The target is a DUF1653 domain-containing protein from Acetobacteraceae.

Target sequence (possibly one domain of the protein): MSEQTSQNATNEQTEHPRPGLYRHYKGGLYTVICVGQHSETEEWLVTYRSEALGSYWVRPLSMWQQSVNGVPRFAYIGEDEQKNRGV

Starting nanobody (VHH) sequence: QVQLVESGGGSVQAGGSLRLSCAASGVTLSTVDMGWFRQAPGKQREFVAAILKLGGRTYYADSVKGRFTITRDNAKNTMYLQMDSLKPEDTAVYYCNAILVISGEDGISYWGQGTQVTVSS

In silico complex, binder last:
């Protein structure tokens, strides 16, 4: 069995989105902060910031990883240039 | 109805410069986020640059950082992409994009018809 088949079967590289900047398929920009686990349900949740609104949002990991008409809903485009969002 | 019209495309030699314009009607640019995307033949459309509605914060794809500059003139309701140090890899149709983000994912997305940029070596 090839390494690519094993890697695809585990899907390990896309299991948790890496922190950083993502492009939504409609064009919007979002920054993944972290992936956490719901303390009661144990569901994995992606915490991210809408760069347009400046607000923080949470959504299930499975919904983050969806495709829309064959296009990834969120596509990684790079590290956040300001890794520490000063206060 | 919203219309976005790109202009300023053309052919240049590698190392040259072009300035793209995106004139908007039916929407006030100060109320939406704006961006540029490009699509080369046989490839998926890819992100180039964005400028947010308030504060004018900008974002760039790694492949264009330091060479491209996105700006917006709210009085003319027009967005620009200054492209310097152009490479053959920058050859593509460039699309203007406007998006109103309403919630953590929801938004309305508008696209122009595109303008061709060709960079010869």
């Amino acid at each position: 069995m090839s390494e690519q088949t094993s890697q695809n079967a585990t899907n390990e590289q896309t299991e948790h989105p890496r922190p950083g900047l993502y492009r939504h398929y409609k064009g919007g920009l979002y920054t993944v902060i972290c992936v956490g686990q719901h303390s009661e349900t144990e569901e994995w949740l992606v915490t991210y910031r809408s760069e347009a609104l400046g607000s923080y949002w949470v959504r299930p990991l499975s919904m983050w990883q969806q495709s829309v008409n064959g296009v990834p809903r969120f596509a990684y485009i790079g590290e956040d240039e300001q890794k520490n969002r000063g206060v | 109805q919203v219309q976005l019209v790109e202009s300023g495309g053309g052919s240049v030699q590698a190392g040259g410069s072009l300035r793209l314009s995106c004139a908007a009607s039916g929407v006030t640019l100060s109320t939406v986020d704006m961006g540029w995307f490009r699509q080369a033949p046989g490839k998926q459309r890819e992100f180039v640059a964005a400028i947010l509605k308030l504060g004018g914060r900008t974002y760039y794809a790694d492949s264009v950082k330091g060479r491209f500059t996105i700006t917006r003139d709210n009085a003319k309701n027009t967005m620009y992409l200054q492209m310097d140090s152009l490479k053959p890899e920058d050859t593509a149709v460039y699309y203007c994009n406007a998006i109103l983000v309403i919630s953590g994912e929801d938004g309305i997305s508008y696209w122009g018809q595109g303008t061709q940029v060709t960079v010869s070596s």

All structures and binding effects described here are predicted by computation rather than measured in a lab.

## Mutant 1: K53M and N97S

In the starting binder, K53 in CDR2 grazes target A52, and N97 in CDR3 grazes target K26 and G27. In this model, K53M with N97S appears to leave the binder worse at binding the target.

The mutant cannot be placed reliably on the target, and such faint original contacts do not explain the loss. Neither edit is kept.

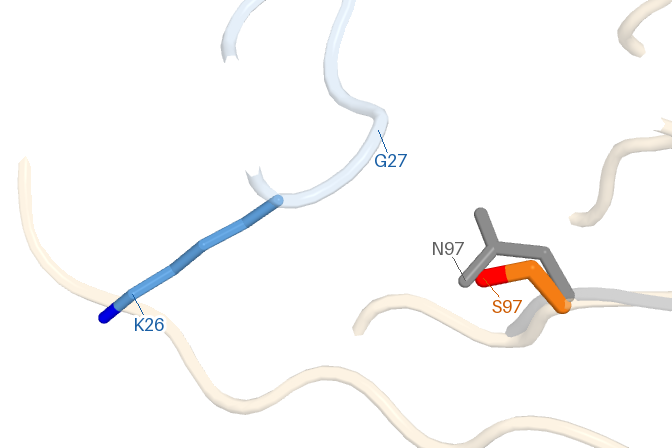
N97S, overlaid on the earlier design's pose near target K26 and G27, with the old side chain in gray, the new one in orange and target residues in blue. In every panel, a dashed line is a polar contact in that particular model; only those that persist from model to model count as bonds in the text.

## Mutant 2: L52T, Y59L and I99L

In CDR2, binder L52 rests against target E51, while binder Y59 lies against target L21, L29 and E51 and hydrogen-bonds to E51. In CDR3, binder I99 contacts target K26 and G27. Together, the three edits are predicted to make binding weaker.

No dependable binding pose emerges. Leucine cannot form the tyrosine's hydrogen bond, which may contribute, but the edits cannot be judged separately. All are dropped.

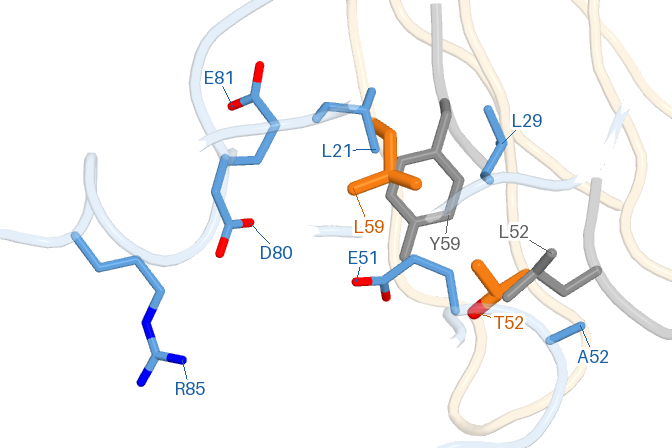
Y59L and L52T, with target residues including L21, L29, E51 and A52.

## Mutant 3: Y59T and S103H

Binder Y59, the partner of target L21, L29 and E51, becomes threonine. Binder S103 in CDR3, which brushes target Y30, L53 and W57, becomes histidine. Predicted binding after these edits is worse than that of the best design so far, still the starting sequence.

The mutant's placement is uncertain. Threonine has a hydroxyl but probably lacks the reach of tyrosine, and the bulkier histidine could also play a part. Neither edit stays.

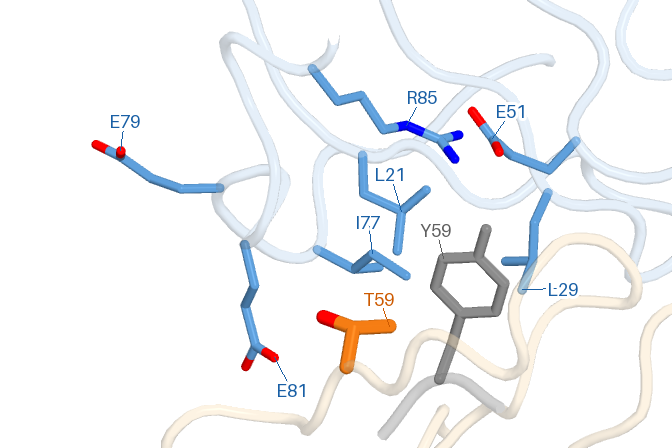
Y59T, with target residues including L21, L29 and E51.

## Mutant 4: Y59V

This mutant changes only binder Y59, removing the ring that meets target L21 and L29 along with the hydrogen bond to target E51. The predicted call is that Y59V reduces binding.

The model finds no convincing pose, and here a single edit is responsible. Leucine, threonine and valine all appear in weaker mutants, suggesting that this partly oily, partly acidic patch suits a long aromatic side chain with a polar tip. Y59 stays.

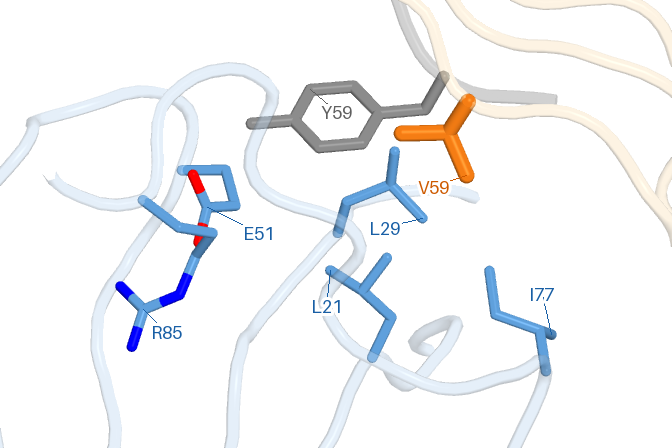
Y59V, with target L21, L29, E51, I77 and R85.

## Mutant 5: V101I and G104N

In CDR3, binder V101 sits against target A52 and L53, and binder G104 makes a backbone hydrogen bond to target Y48. In this model, V101I with G104N appears to leave the binder far better at binding the target.

I101 keeps the same partners, while N104 hydrogen-bonds to target Y48 and W57 and rests against W57. The pose also shifts. Binder E105 gains a backbone hydrogen bond to target Y30 and a hydrogen bond to target Y48, and binder D106 forms a salt bridge with target K26. In the framework, F37 loses contact with target G27, and F47 with target R23 and L29.

The richer polar network around CDR3 probably outweighs those losses, though neither edit can take the credit alone. This becomes the best design so far.

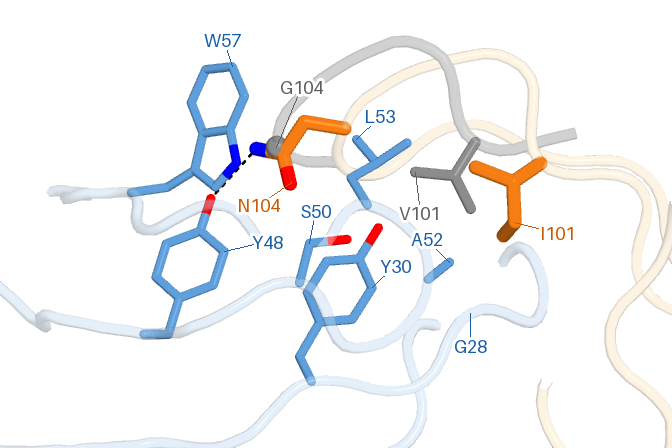
G104N and V101I, with target residues including Y48, A52, L53 and W57.

## Mutant 6: G107A

In the shifted pose, binder G107 in CDR3 only skims target K26. G107A is predicted to make binding stronger.

A107 now sits against target K26, and binder S109 regains a hydrogen bond to that lysine's backbone. The added methyl group likely fills a small gap, and alanine may also steady the loop by being less flexible than glycine. The edit is carried forward.

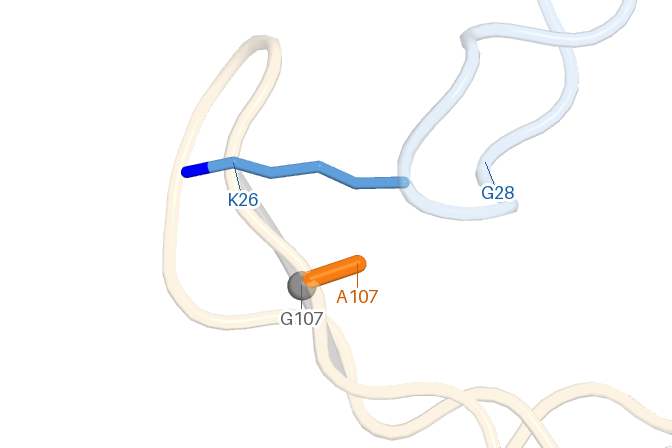
G107A, with target K26 and G28.

## Mutant 7: L54F, I101E and N104Y

Binder L54 in CDR2 lightly touches the target stretch from E51 to G54. Binder I101 contacts target A52 and L53, and binder N104 hydrogen-bonds to target Y48 and leans on W57. Predicted binding after the three edits is far worse than that of the best design so far.

There is no trustworthy pose to inspect. A charge facing nonpolar residues at position 101 and a large ring replacing a compact amide at 104 are both plausible causes, and L54F cannot be ruled out. All three are discarded.

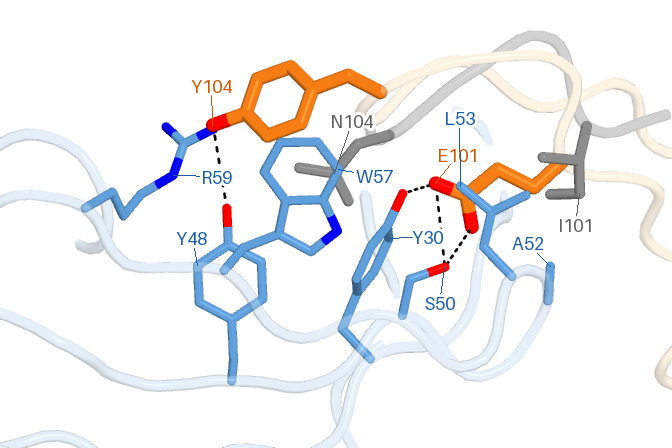
N104Y and I101E, with target residues including Y48, A52, L53 and W57.

## Mutant 8: K53R, I99V and S103A

Binder K53 now has no consistent target contact, binder I99 rests on target G27, and binder S103 brushes target Y30 and L53. The predicted call on these three edits is that they enhance binding.

V99 and A103 keep the same contacts, and R53 just reaches target A52. So little changes that the contacts do not explain the gain or point to any one edit. All three enter the best design so far.

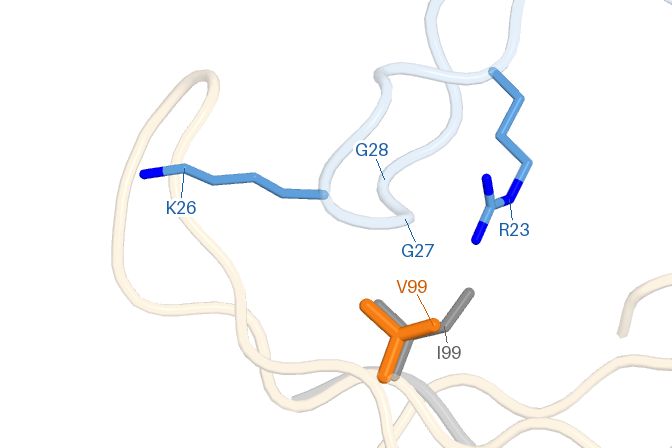
I99V, with target R23, K26, G27 and G28.

## Mutant 9: E105Q

Binder E105 forms a salt bridge with target R59, a hydrogen bond to target Y48 and a backbone hydrogen bond to target Y30, and it lies against target H24 and F74. In this model, E105Q appears to leave the binder far worse at binding the target.

Glutamine keeps those partners, but the salt bridge becomes a hydrogen bond, and binder N104 loses its hydrogen bond to target W57. Since the two side chains are nearly the same shape, the missing negative charge is the likely cause. E105 stays.

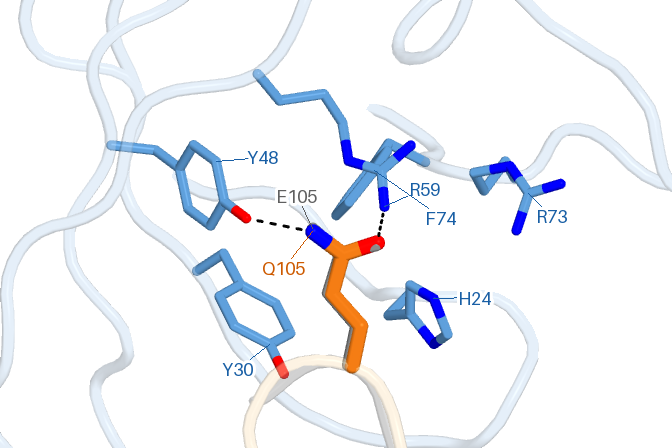
E105Q, with target residues including H24, Y48, R59 and F74.

## Mutant 10: R57Q

Binder R57 in CDR2 forms a salt bridge with target E51 and both touches and hydrogen-bonds to target Q82. It also lies near the positive charge of target R49. R57Q is predicted to leave binding about the same.

Q57 trades these contacts for a hydrogen bond to target R85. That bond and the relief of charge repulsion may roughly offset what is lost. The edit is not adopted.

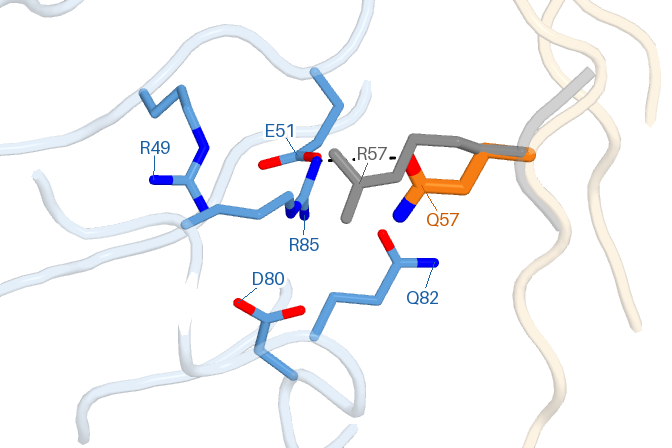
R57Q, with target R49, E51, D80, Q82 and R85.

## Mutant 11: E105I

Binder E105, which pairs with target R59 and hydrogen-bonds to target Y48, becomes isoleucine. Predicted binding after E105I is far worse than that of the best design so far.

I105 nestles against target H24, Y30, Y48, R59 and F74 and keeps the backbone bond to Y30. The salt bridge and the hydrogen bond to Y48 disappear, as does the bond from binder N104 to target W57. Nonpolar contact apparently cannot replace these polar interactions, and the edit is dropped.

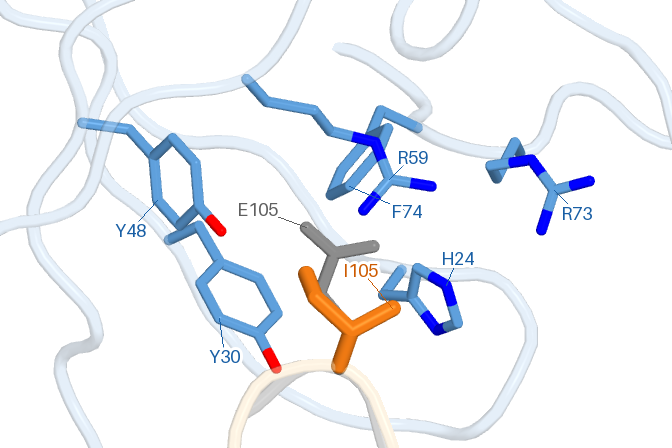
E105I, with target H24, Y30, Y48, R59, R73 and F74.

## Mutant 12: D33G

Binder D33 in CDR1 makes only glancing contact with target A52. The predicted call is that D33G reduces binding.

G33 has no lasting contact with the target, and binder K65 no longer lies against target E81. The local change seems too small to explain the result, although glycine might loosen the structure supporting the loops. D33 stays.

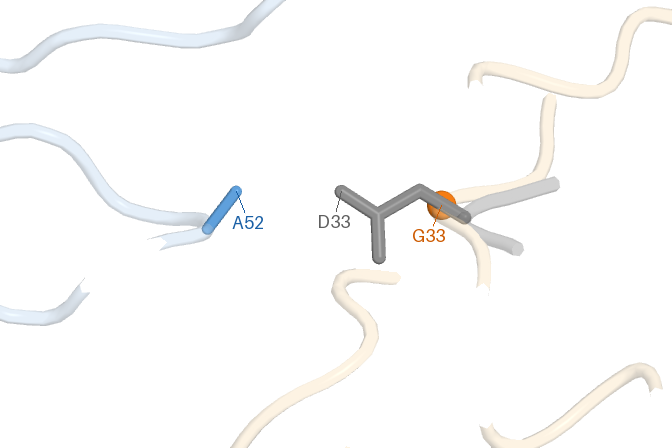
D33G, with target A52.

## Mutant 13: N104F

Binder N104 hydrogen-bonds to target Y48 and W57 and rests against W57. In this model, N104F appears to leave the binder far worse at binding the target.

F104 contacts target Y30, Y48 and W57, but its ring can make neither hydrogen bond, and binder I101 loses contact with target L53. Although aromatic residues line this site, it seems to prefer a small polar partner to another ring. N104 stays.

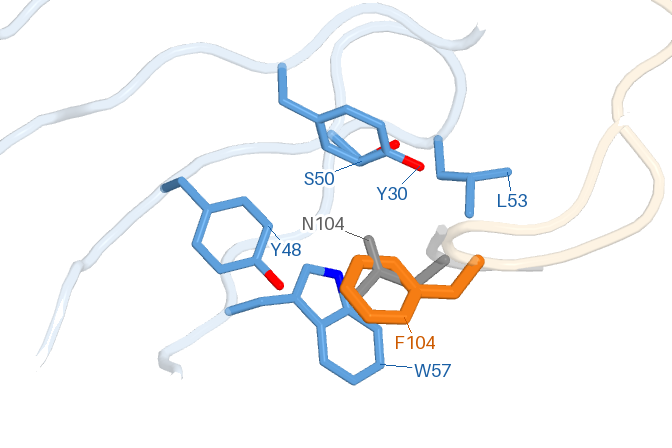
N104F, with target Y30, Y48, S50, L53 and W57.

## Mutant 14: T58A, V99H and N104R

Binder T58 in CDR2 grazes target Q82, binder V99 rests on target G27, and binder N104 bonds to target Y48 and W57. Together, the edits are predicted to make binding much weaker.

The model cannot settle on a pose. Arginine may be too large for position 104, in keeping with the tyrosine and phenylalanine mutants, but the other edits may share the blame. None is kept.

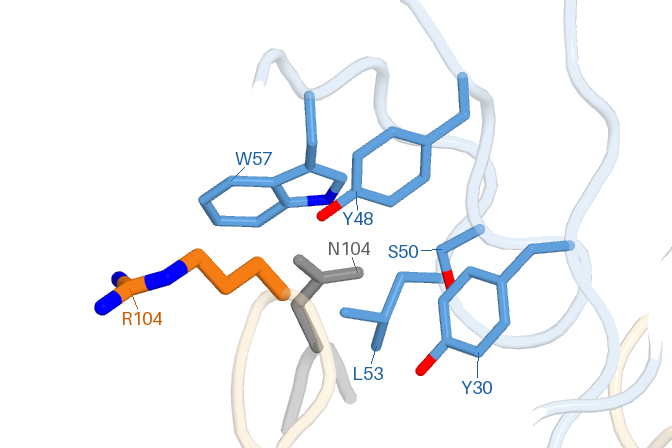
N104R, with target residues including Y30, Y48 and W57.

## Mutant 15: R57A, Y59S and E105F

Binder R57 and Y59 both bond to target E51, and Y59 also covers target L21 and L29. Binder E105 bonds to target R59, Y48 and Y30. Predicted binding after the three edits is far worse than that of the best design so far.

No reliable pose is found. Removing the partners of target E51 and R59 together probably undermines both the CDR2 and CDR3 sides of the interface, though each edit's share is unknown. All are discarded.

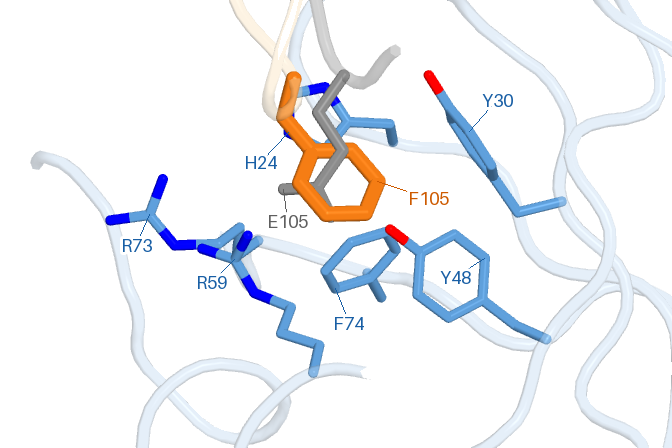
E105F, with target residues including H24, Y30, Y48 and R59.

## Mutant 16: E105D and S109G

Binder E105 reaches target H24, Y30, Y48, R59 and F74, while binder S109 in CDR3 hydrogen-bonds to the backbone of target K26. The predicted call is that the pair of edits greatly reduces binding.

D105 keeps the salt bridge with target R59 and makes backbone hydrogen bonds to target H24 and Y30, but it loses Y48 and F74. G109 only skims target K26. The hydrogen bonds from binder R57 to target Q82 and from binder N104 to target W57 also go. Length may therefore matter alongside charge at position 105, although S109G could account for some of the loss. Neither edit stays.

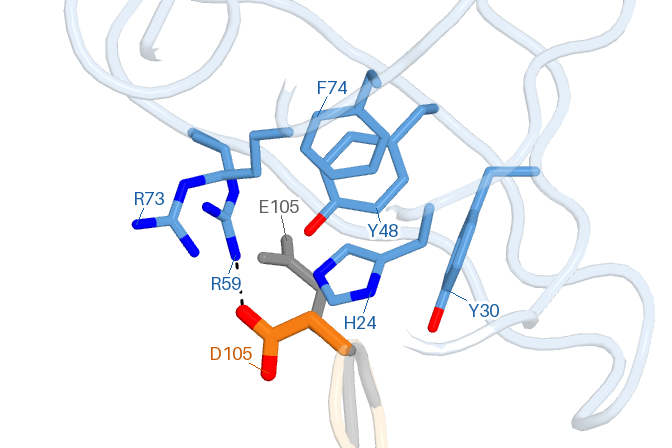
E105D, with target H24, Y30, Y48, R59, R73 and F74.

## Mutant 17: A107D

Binder A107 sits against target K26. In this model, A107D appears to leave the binder far worse at binding the target.

D107 still touches target K26 but forms no salt bridge with it, and binder R53 gains a hydrogen bond to the backbone of target A52. These contacts do not explain the loss. Another acid directly after binder E105 and D106 may bring repulsion within the loop, or shed water without a compensating bond. A107 stays.

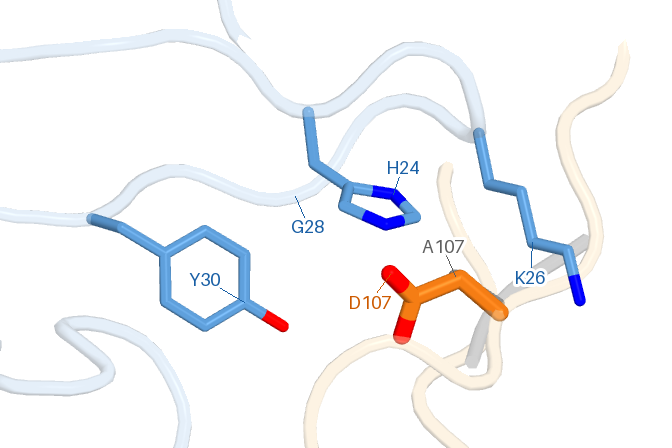
A107D, with target H24, K26, G28 and Y30.

## The best design overall

Mutant 8 is the best design, with far better predicted binding than the start and a confidently modelled interface. It carries K53R, I99V, V101I, S103A, G104N and G107A.

Final sequence: QVQLVESGGGSVQAGGSLRLSCAASGVTLSTVDMGWFRQAPGKQREFVAAILRLGGRTYYADSVKGRFTITRDNAKNTMYLQMDSLKPEDTAVYYCNAVLIIANEDAISYWGQGTQVTVSS

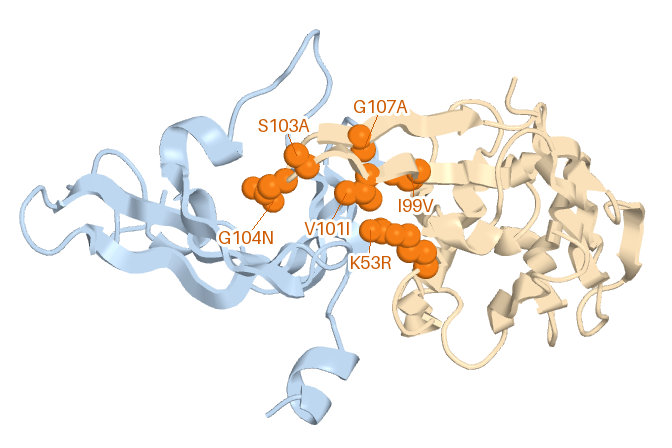
The final complex, with the target in pale blue, the binder in pale orange and side chains that differ from the start as orange spheres.

## What this target wants from a binder

The predictions favor a CDR3 that satisfies the polar groups of target Y48, W57 and R59. At binder position 105 that means glutamate, which has both the charge to pair with R59 and the reach to bond with Y48. At 104 it means the compact amide of asparagine, bonding to Y48 and W57. Nearby, binder I101 offers a nonpolar surface to target A52 and L53. Binder D106, A107 and S109 gather around target K26, with alanine preferred to glycine or aspartate at 107.

In CDR2, the predictions favor tyrosine at 59, to cover target L21 and L29 while bonding to target E51. Binder position 57 accepts arginine or glutamine. R53, V99 and A103 are supported only as a set, and in CDR1 aspartate is preferred to glycine at 33.

The predictions argue against neutral side chains at 105, bulky ones at 104, smaller non-aromatic ones at 59 and an added acid at 107. Above all, they disfavor trading the salt bridge and hydrogen bonds of binder E105 and N104 for more nonpolar contact.